Client: My target is the Sushi domain of rat zona pellucida sperm-binding protein 3 receptor: NGCIDIPDISYASWDGNRFPLENTAVFEIGTKLKYRCKPGYRANVHDVQIVTCQENLTWSSPSGCER

My starting antibody Fv is: VH: EVQLVESGGGLVQPGGSLRLSCAASGFTLKNYNMNWVRQAPGKGLEWVGEIRMKVLGSTTHYAESVKGRFTISRDDSKNSLYLQMNSLKTEDTAVYYCARLGTSNSLIYDENWNENPWGQGTTVTVSS VL: DIVMTQTPLSLSVTPGQPASISCKSSQSLLDKNGVNYLNWVLQKPGQSPQRLIYEASIRDSGVPDRFSGSGSGTDFTLKISRVEAEDVGVYYCMQDLGLITFGQGTKLEIK

Modelled complex:
Amino acid sequence: NGCIDIPDISYASWDGNRFPLENTAVFEIGTKLKYRCKPGYRANVHDVQIVTCQENLTWSSPSGCER
Amino acid sequence: EVQLVESGGGLVQPGGSLRLSCAASGFTLKNYNMNWVRQAPGKGLEWVGEIRMKVLGSTTHYAESVKGRFTISRDDSKNSLYLQMNSLKTEDTAVYYCARLGTSNSLIYDENWNENPWGQGTTVTVSS
Amino acid sequence: DIVMTQTPLSLSVTPGQPASISCKSSQSLLDKNGVNYLNWVLQKPGQSPQRLIYEASIRDSGVPDRFSGSGSGTDFTLKISRVEAEDVGVYYCMQDLGLITFGQGTKLEIK
């Protein structure tokens, strides 16, 4: 009934010190998560560091981070 | 506009109990880590405890000074946060605030995700 | 618990002059991603607290640029380049790397 766990995005982080996901997390359809690029990397696209849980129960494709 | 409104404060005798409420509007409480903070008369801010967002299991943590006596809970259907205070002591006399605190308080993004709203506070007086 | 120590605890400033507040933590607030979990919070007389600065140096929306935060690890500073009458209140540093703790507060007054 939702997207399972946060997606793995190369060269990005999810503030894991504050949000340790020790159990399987389920996110409702329409949920938006915002990622932060790691030091030394920047967003591939100017304005969007967001993934959305889609109706097909997958996370939208991230624009990602690049060196 | 995000808002937090505390209620339920009052005068209570030592050893008594009191339940504080915090009604949230403009955001979905269960998507955020939420906190209670208190301030004794003429004193600084003291963190009381937290309840974590629902996706993290709604786990709670407390300051040592209140552990075992205070319980934080959330009612998702009412978008409300609660602080149950038992075995009250005169040292618990304070204004109690609910707040979204810190550098990051949610994995979940919405248009107000970076705001740190505080309520206006509710006064608890523990006195014989 | 992470202990936060502020100096000075009280500060009296002539309008237009600078002010500086120091905050030291008992352990590093810098995480592996380069983020310092240090916030500055102001409580004006008769009001609820409000965040001014997060991640040690980032001003919240609406905070004048005369406020600046700096520092990393265990040593942090809040500076006000030119104090105005509206800046009176109590300033707290607050860490959120672990269970939240506040400094003792620094009362800023106009003389």

Where do they meet?

Consultant: Numbering sequentially along each chain, heavy-chain CDR-H3 lies along the target's T31–K34 strand, and CDR-H2 meets the loop around F19. The light chain reaches target R18 and R36. All structures and outcomes here are model predictions, untested by experiment.

Client: What does heavy-chain L56F do?

Consultant: L56, in CDR-H2, rests against target F19. The modelled interface improves, and this variant becomes the parent sequence. Phenylalanine also reaches target L21, while heavy-chain V55 gains a backbone hydrogen bond with target E22. The ring probably fills this hydrophobic patch better.

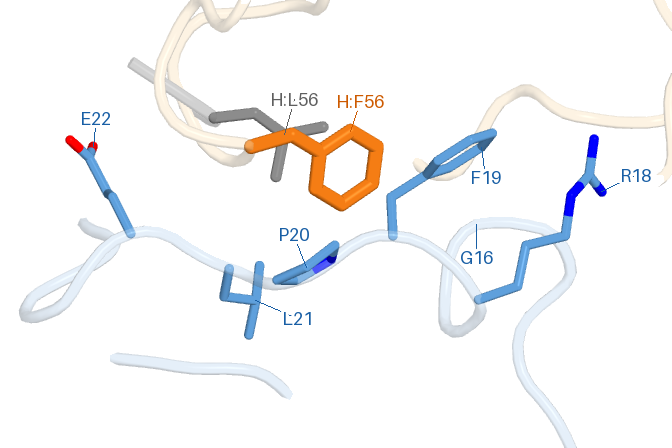
Heavy-chain L56F near target F19 and L21, with the old side chain gray, the new orange and target residues blue. Here and below, any dashes link polar atoms that lie close in one sampled model; the text goes by what most predictions agree on, which may be fewer bonds.

Client: And heavy-chain I108Q with W113E, in CDR-H3?

Consultant: I108 touches target F27 and T31, and W113 touches target K34. The modelled interface deteriorates sharply. Glutamate forms a salt bridge with K34, while glutamine trades F27 for target L33. Losing hydrophobic surface may be costly, but neither mutation is isolated.

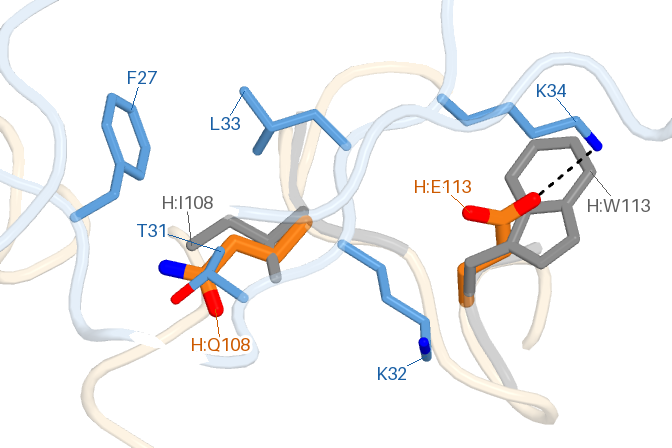
Heavy-chain I108Q and W113E near target F27, T31 and K34.

Client: What about light-chain Y37D?

Consultant: Y37, in CDR-L1, lies against target R18. The modelled interface holds about level. Aspartate forms a salt bridge with R18 as light-chain D96 loses its own, so the changes plausibly cancel.

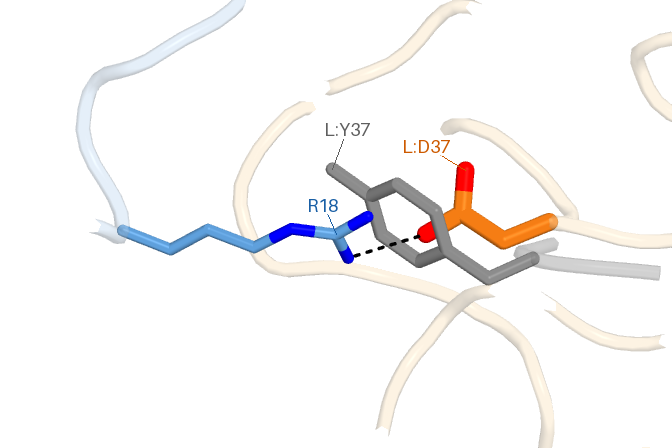
Light-chain Y37D beside target R18.

Client: How does heavy-chain Y109L fare?

Consultant: Y109 makes a backbone hydrogen bond with target K32 and contacts K32, K34, V48 and I50. The modelled interface deteriorates greatly. Leucine keeps no stable contact, and heavy-chain L107 loses its backbone bond to target K34. The ring probably holds CDR-H3 against the strand.

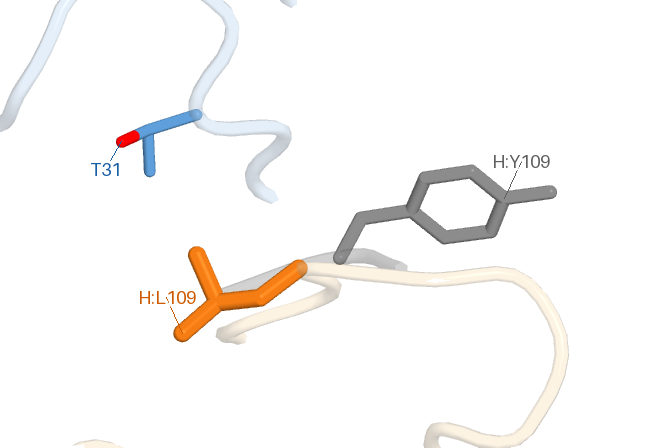
Heavy-chain Y109L near target T31, with the old binder overlaid on the new pose.

Client: Heavy-chain N105W?

Consultant: N105 only grazes target D15, G16, R18 and F19. The modelled interface deteriorates. Tryptophan contacts target S13, W14, D15 and R36, but heavy-chain V55 loses target L21, E22 and A25. Bulk here may pull CDR-H2 away.

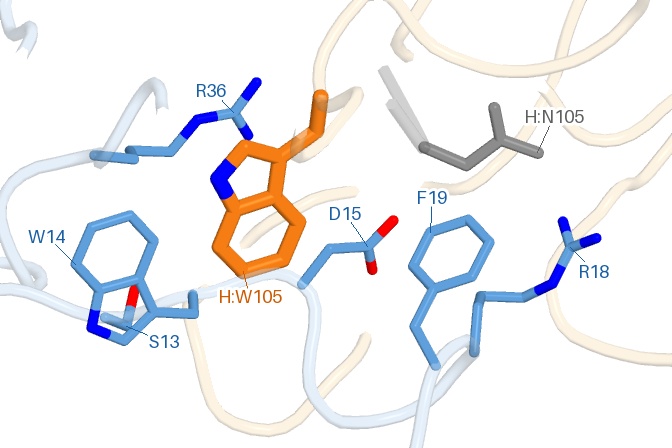
Heavy-chain N105W near target S13, W14, D15 and R36.

Client: What does heavy-chain W113Q do alone?

Consultant: It replaces the ring against target K34, and the modelled interface is essentially unchanged. Glutamine hardly reaches K34, so that contact seems dispensable. The earlier pair's loss therefore more likely involves heavy-chain I108Q or the glutamate's charge.

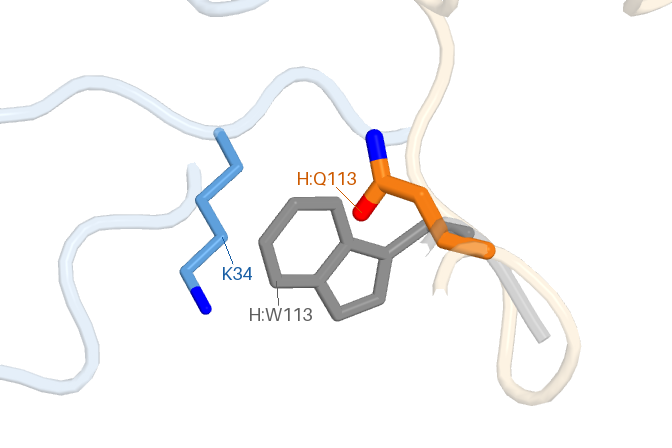
Heavy-chain W113Q beside target K34.

Client: Heavy-chain I108F with light-chain D31N?

Consultant: I108 meets target F27 and T31; D31, in CDR-L1, has no lasting contact. Here the modelled interface deteriorates. Phenylalanine adds target L33 and asparagine adds nothing, while salt bridges to target E28 and R18 disappear elsewhere. Either the added bulk or the lost charge could be responsible.

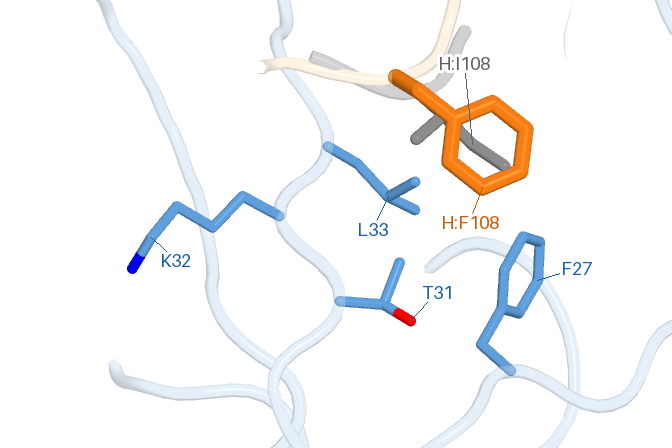
Heavy-chain I108F near target F27, T31 and L33.

Client: And heavy-chain R52N?

Consultant: R52, in CDR-H2, leans on target F19. The modelled interface stays much the same. Asparagine loses that contact, and target R18 exchanges light-chain contacts for a salt bridge with heavy-chain E50, which may compensate.

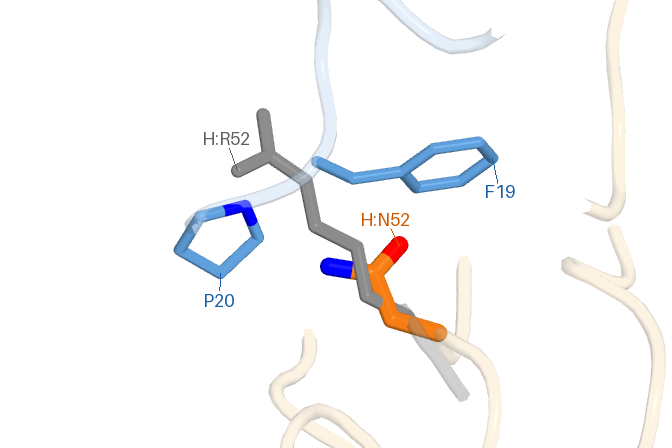
Heavy-chain R52N near target F19 and P20.

Client: What happens with light-chain Y37S and D96W?

Consultant: Both original residues hold target R18, with D96 in CDR-L3 supplying a salt bridge and a backbone hydrogen bond. The modelled interface deteriorates. Neither replacement keeps a steady contact, probably leaving R18 poorly supported, though their shares are unknown.

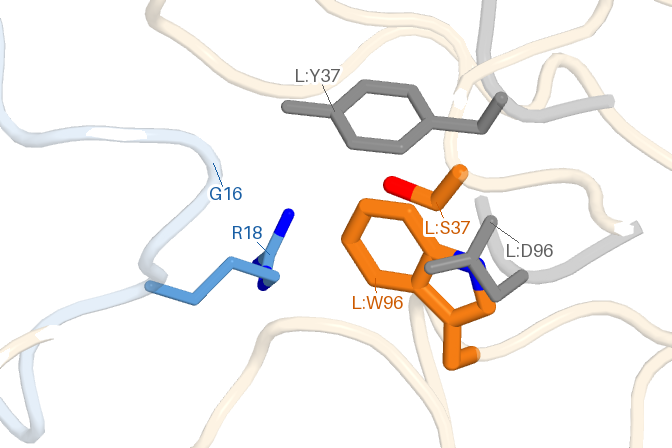
Light-chain Y37S and D96W near target G16 and R18.

Client: Light-chain L97K, next door?

Consultant: L97 only brushes target R18. There is no clear change in the modelled interface. Lysine brushes it too, suggesting room for another long side chain.

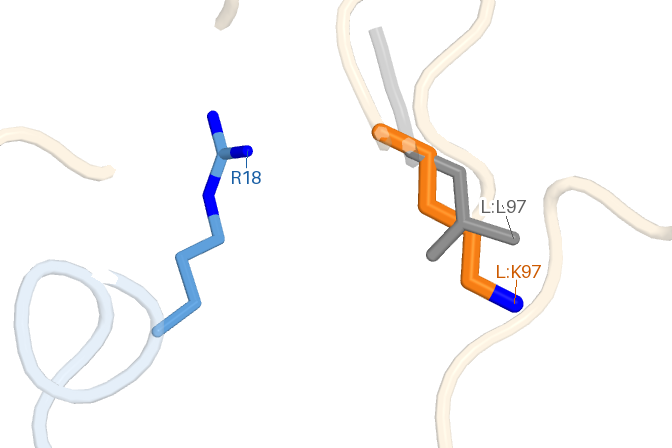
Light-chain L97K beside target R18.

Client: What about heavy-chain Y109P?

Consultant: This is the tyrosine backbone-bonded to target K32. The modelled interface deteriorates severely, and no reliable pose emerges. Proline lacks both the aromatic ring and a backbone NH, so it probably cannot pair with the strand.

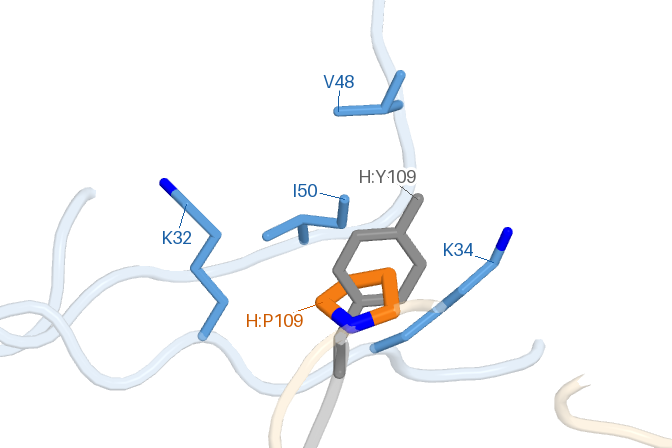
Heavy-chain Y109P with target K32, K34, V48 and I50.

Client: Heavy-chain F56W with light-chain E55D?

Consultant: F56 covers target F19 and L21; E55, in CDR-L2, forms a salt bridge with target R36. Together they make the modelled interface deteriorate. Aspartate keeps the bridge and tryptophan adds target N17 and P20, but heavy-chain V55 loses several loop contacts. Tryptophan may be too large, although it is not isolated.

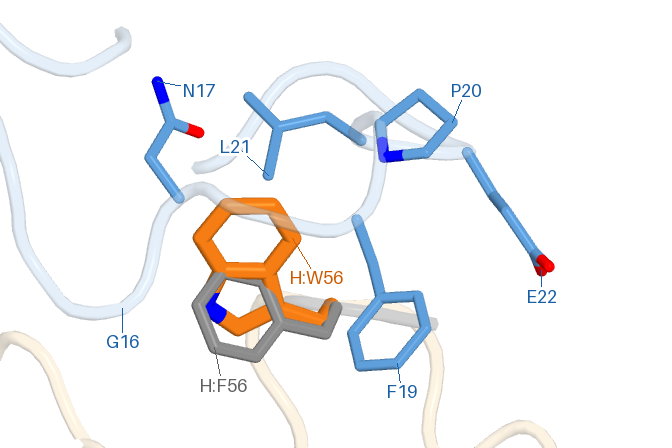
Heavy-chain F56W near target N17, F19, P20 and L21.

Client: How about heavy-chain S104Y?

Consultant: S104, in CDR-H3, scarcely reaches target D15 and R36. The modelled interface improves, making this the parent sequence. Tyrosine lies against target D15 and G16 and hydrogen-bonds to R36, apparently filling space that serine leaves open.

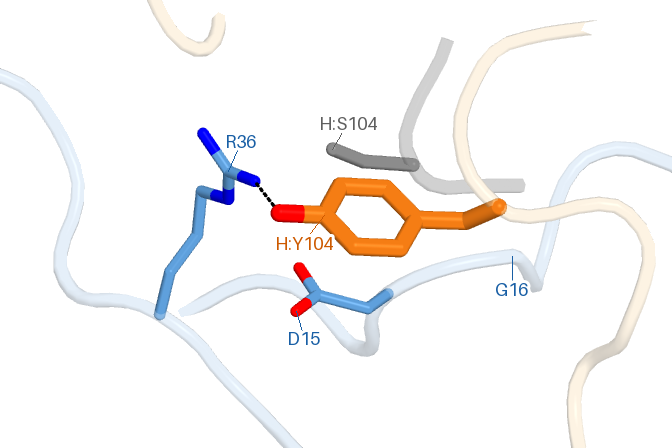
Heavy-chain S104Y near target D15, G16 and R36.

Client: Heavy-chain N116D with light-chain L97G?

Consultant: N116, in CDR-H3, has no stable contact, while L97 now makes a backbone hydrogen bond to target R18. The modelled interface deteriorates. Aspartate stays out of contact, glycine loses that bond, and heavy-chain Y104 loses its bond to target R36. Glycine's flexibility may contribute.

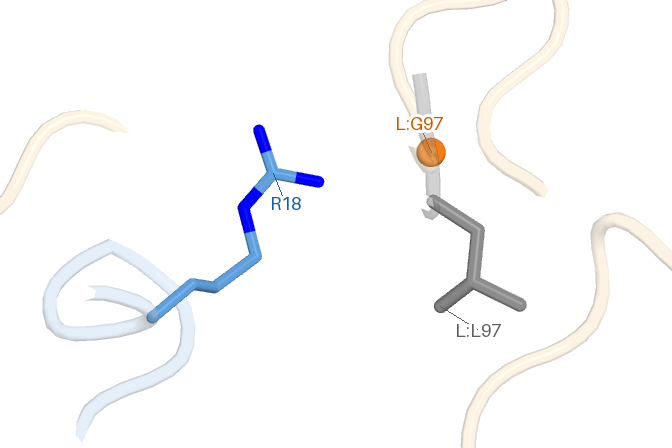
Light-chain L97G, from the paired variant, beside target R18.

Client: And light-chain L97G alone?

Consultant: Starting from the same backbone bond to target R18, the modelled interface deteriorates sharply. The bond goes and the pose shifts. Since lysine is tolerated in the earlier parent sequence, a side chain probably helps steady CDR-L3. Heavy-chain N116D seems to soften the damage, though the contacts do not clearly explain how.

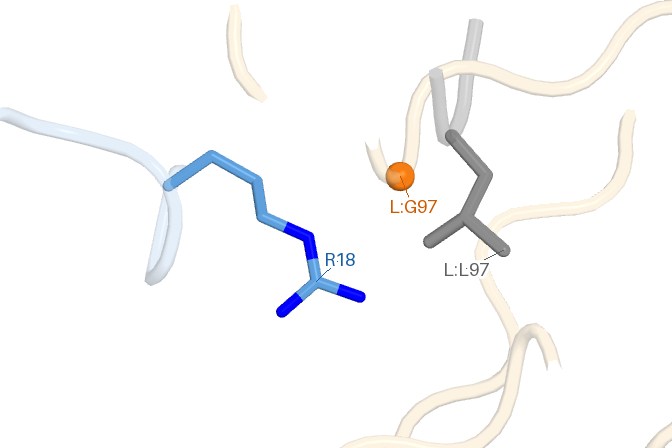
Light-chain L97G alone beside target R18.

Client: What does heavy-chain K30H do?

Consultant: K30, in CDR-H1, forms a salt bridge with target E28. With histidine, the modelled interface deteriorates. The contact vanishes and the pose moves, probably because a shorter, mostly neutral side chain cannot replace lysine's charge.

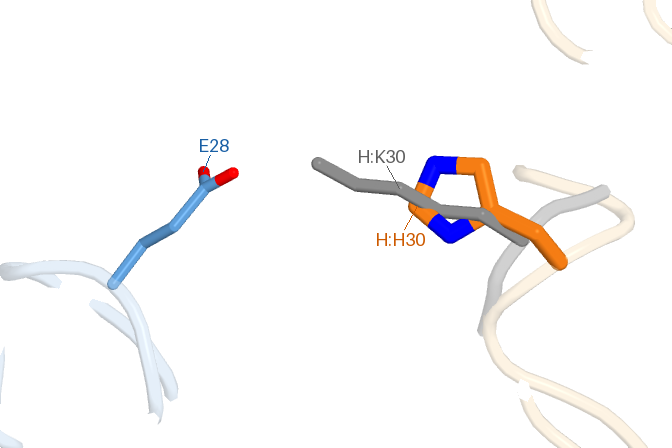
Heavy-chain K30H beside target E28.

Client: And heavy-chain Y104F with W113Y?

Consultant: Y104 touches target D15 and G16 and hydrogen-bonds to R36; heavy-chain W113 touches target K34. The modelled interface improves, and both mutations enter the parent sequence. Phenylalanine keeps all three neighbours without the hydrogen bond, while the new tyrosine bonds to target D15's backbone. The hydroxyl at 104 thus seems unnecessary here, but neither mutation earns separate credit.

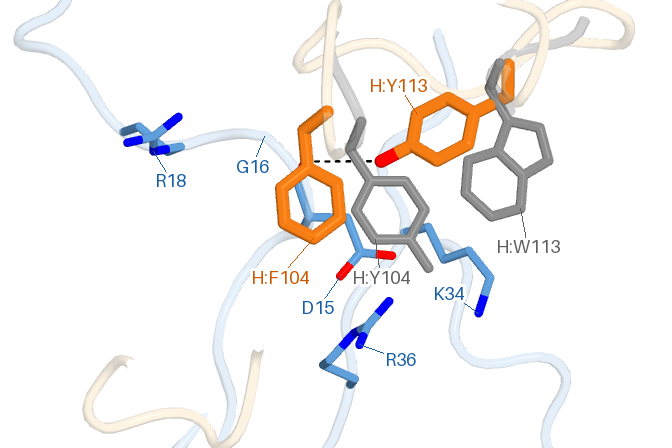
Heavy-chain Y104F and W113Y near target D15, G16, K34 and R36.

Client: Which variant ranks highest overall?

Consultant: The one carrying heavy-chain L56F, S104F and W113Y, whose confidently modelled interface improves greatly over the start: VH: EVQLVESGGGLVQPGGSLRLSCAASGFTLKNYNMNWVRQAPGKGLEWVGEIRMKVFGSTTHYAESVKGRFTISRDDSKNSLYLQMNSLKTEDTAVYYCARLGTFNSLIYDENYNENPWGQGTTVTVSS VL: DIVMTQTPLSLSVTPGQPASISCKSSQSLLDKNGVNYLNWVLQKPGQSPQRLIYEASIRDSGVPDRFSGSGSGTDFTLKISRVEAEDVGVYYCMQDLGLITFGQGTKLEIK

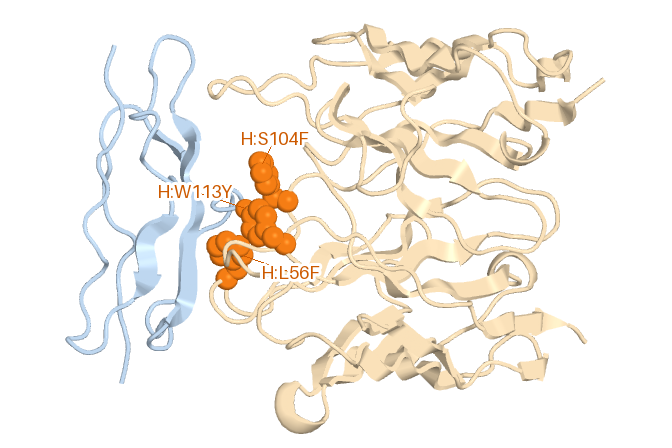
The final complex, with the target pale blue, the binder pale orange and side chains differing from the start as orange spheres.

Client: So what does this target want from a binder?

Consultant: The predictions favor heavy-chain Y109 against the target's K32 strand, probably with a moderately sized hydrophobic neighbour like I108. They favor phenylalanine at heavy-chain 56 over target F19 and L21, and tyrosine or phenylalanine at heavy-chain 104 beside target D15 and R36. Heavy-chain 113 is more tolerant, with tyrosine fitting alongside F104.

For the charged residues, they favor heavy-chain K30 opposite target E28, and support for target R18 from light-chain Y37 and the backbone of light-chain 96 and 97. The best variant also keeps light-chain E55 opposite target R36.

They disfavor leucine or proline at heavy-chain 109, glycine at light-chain 97, and bulk that gains local contacts while dislodging heavy-chain V55 from the target's loop.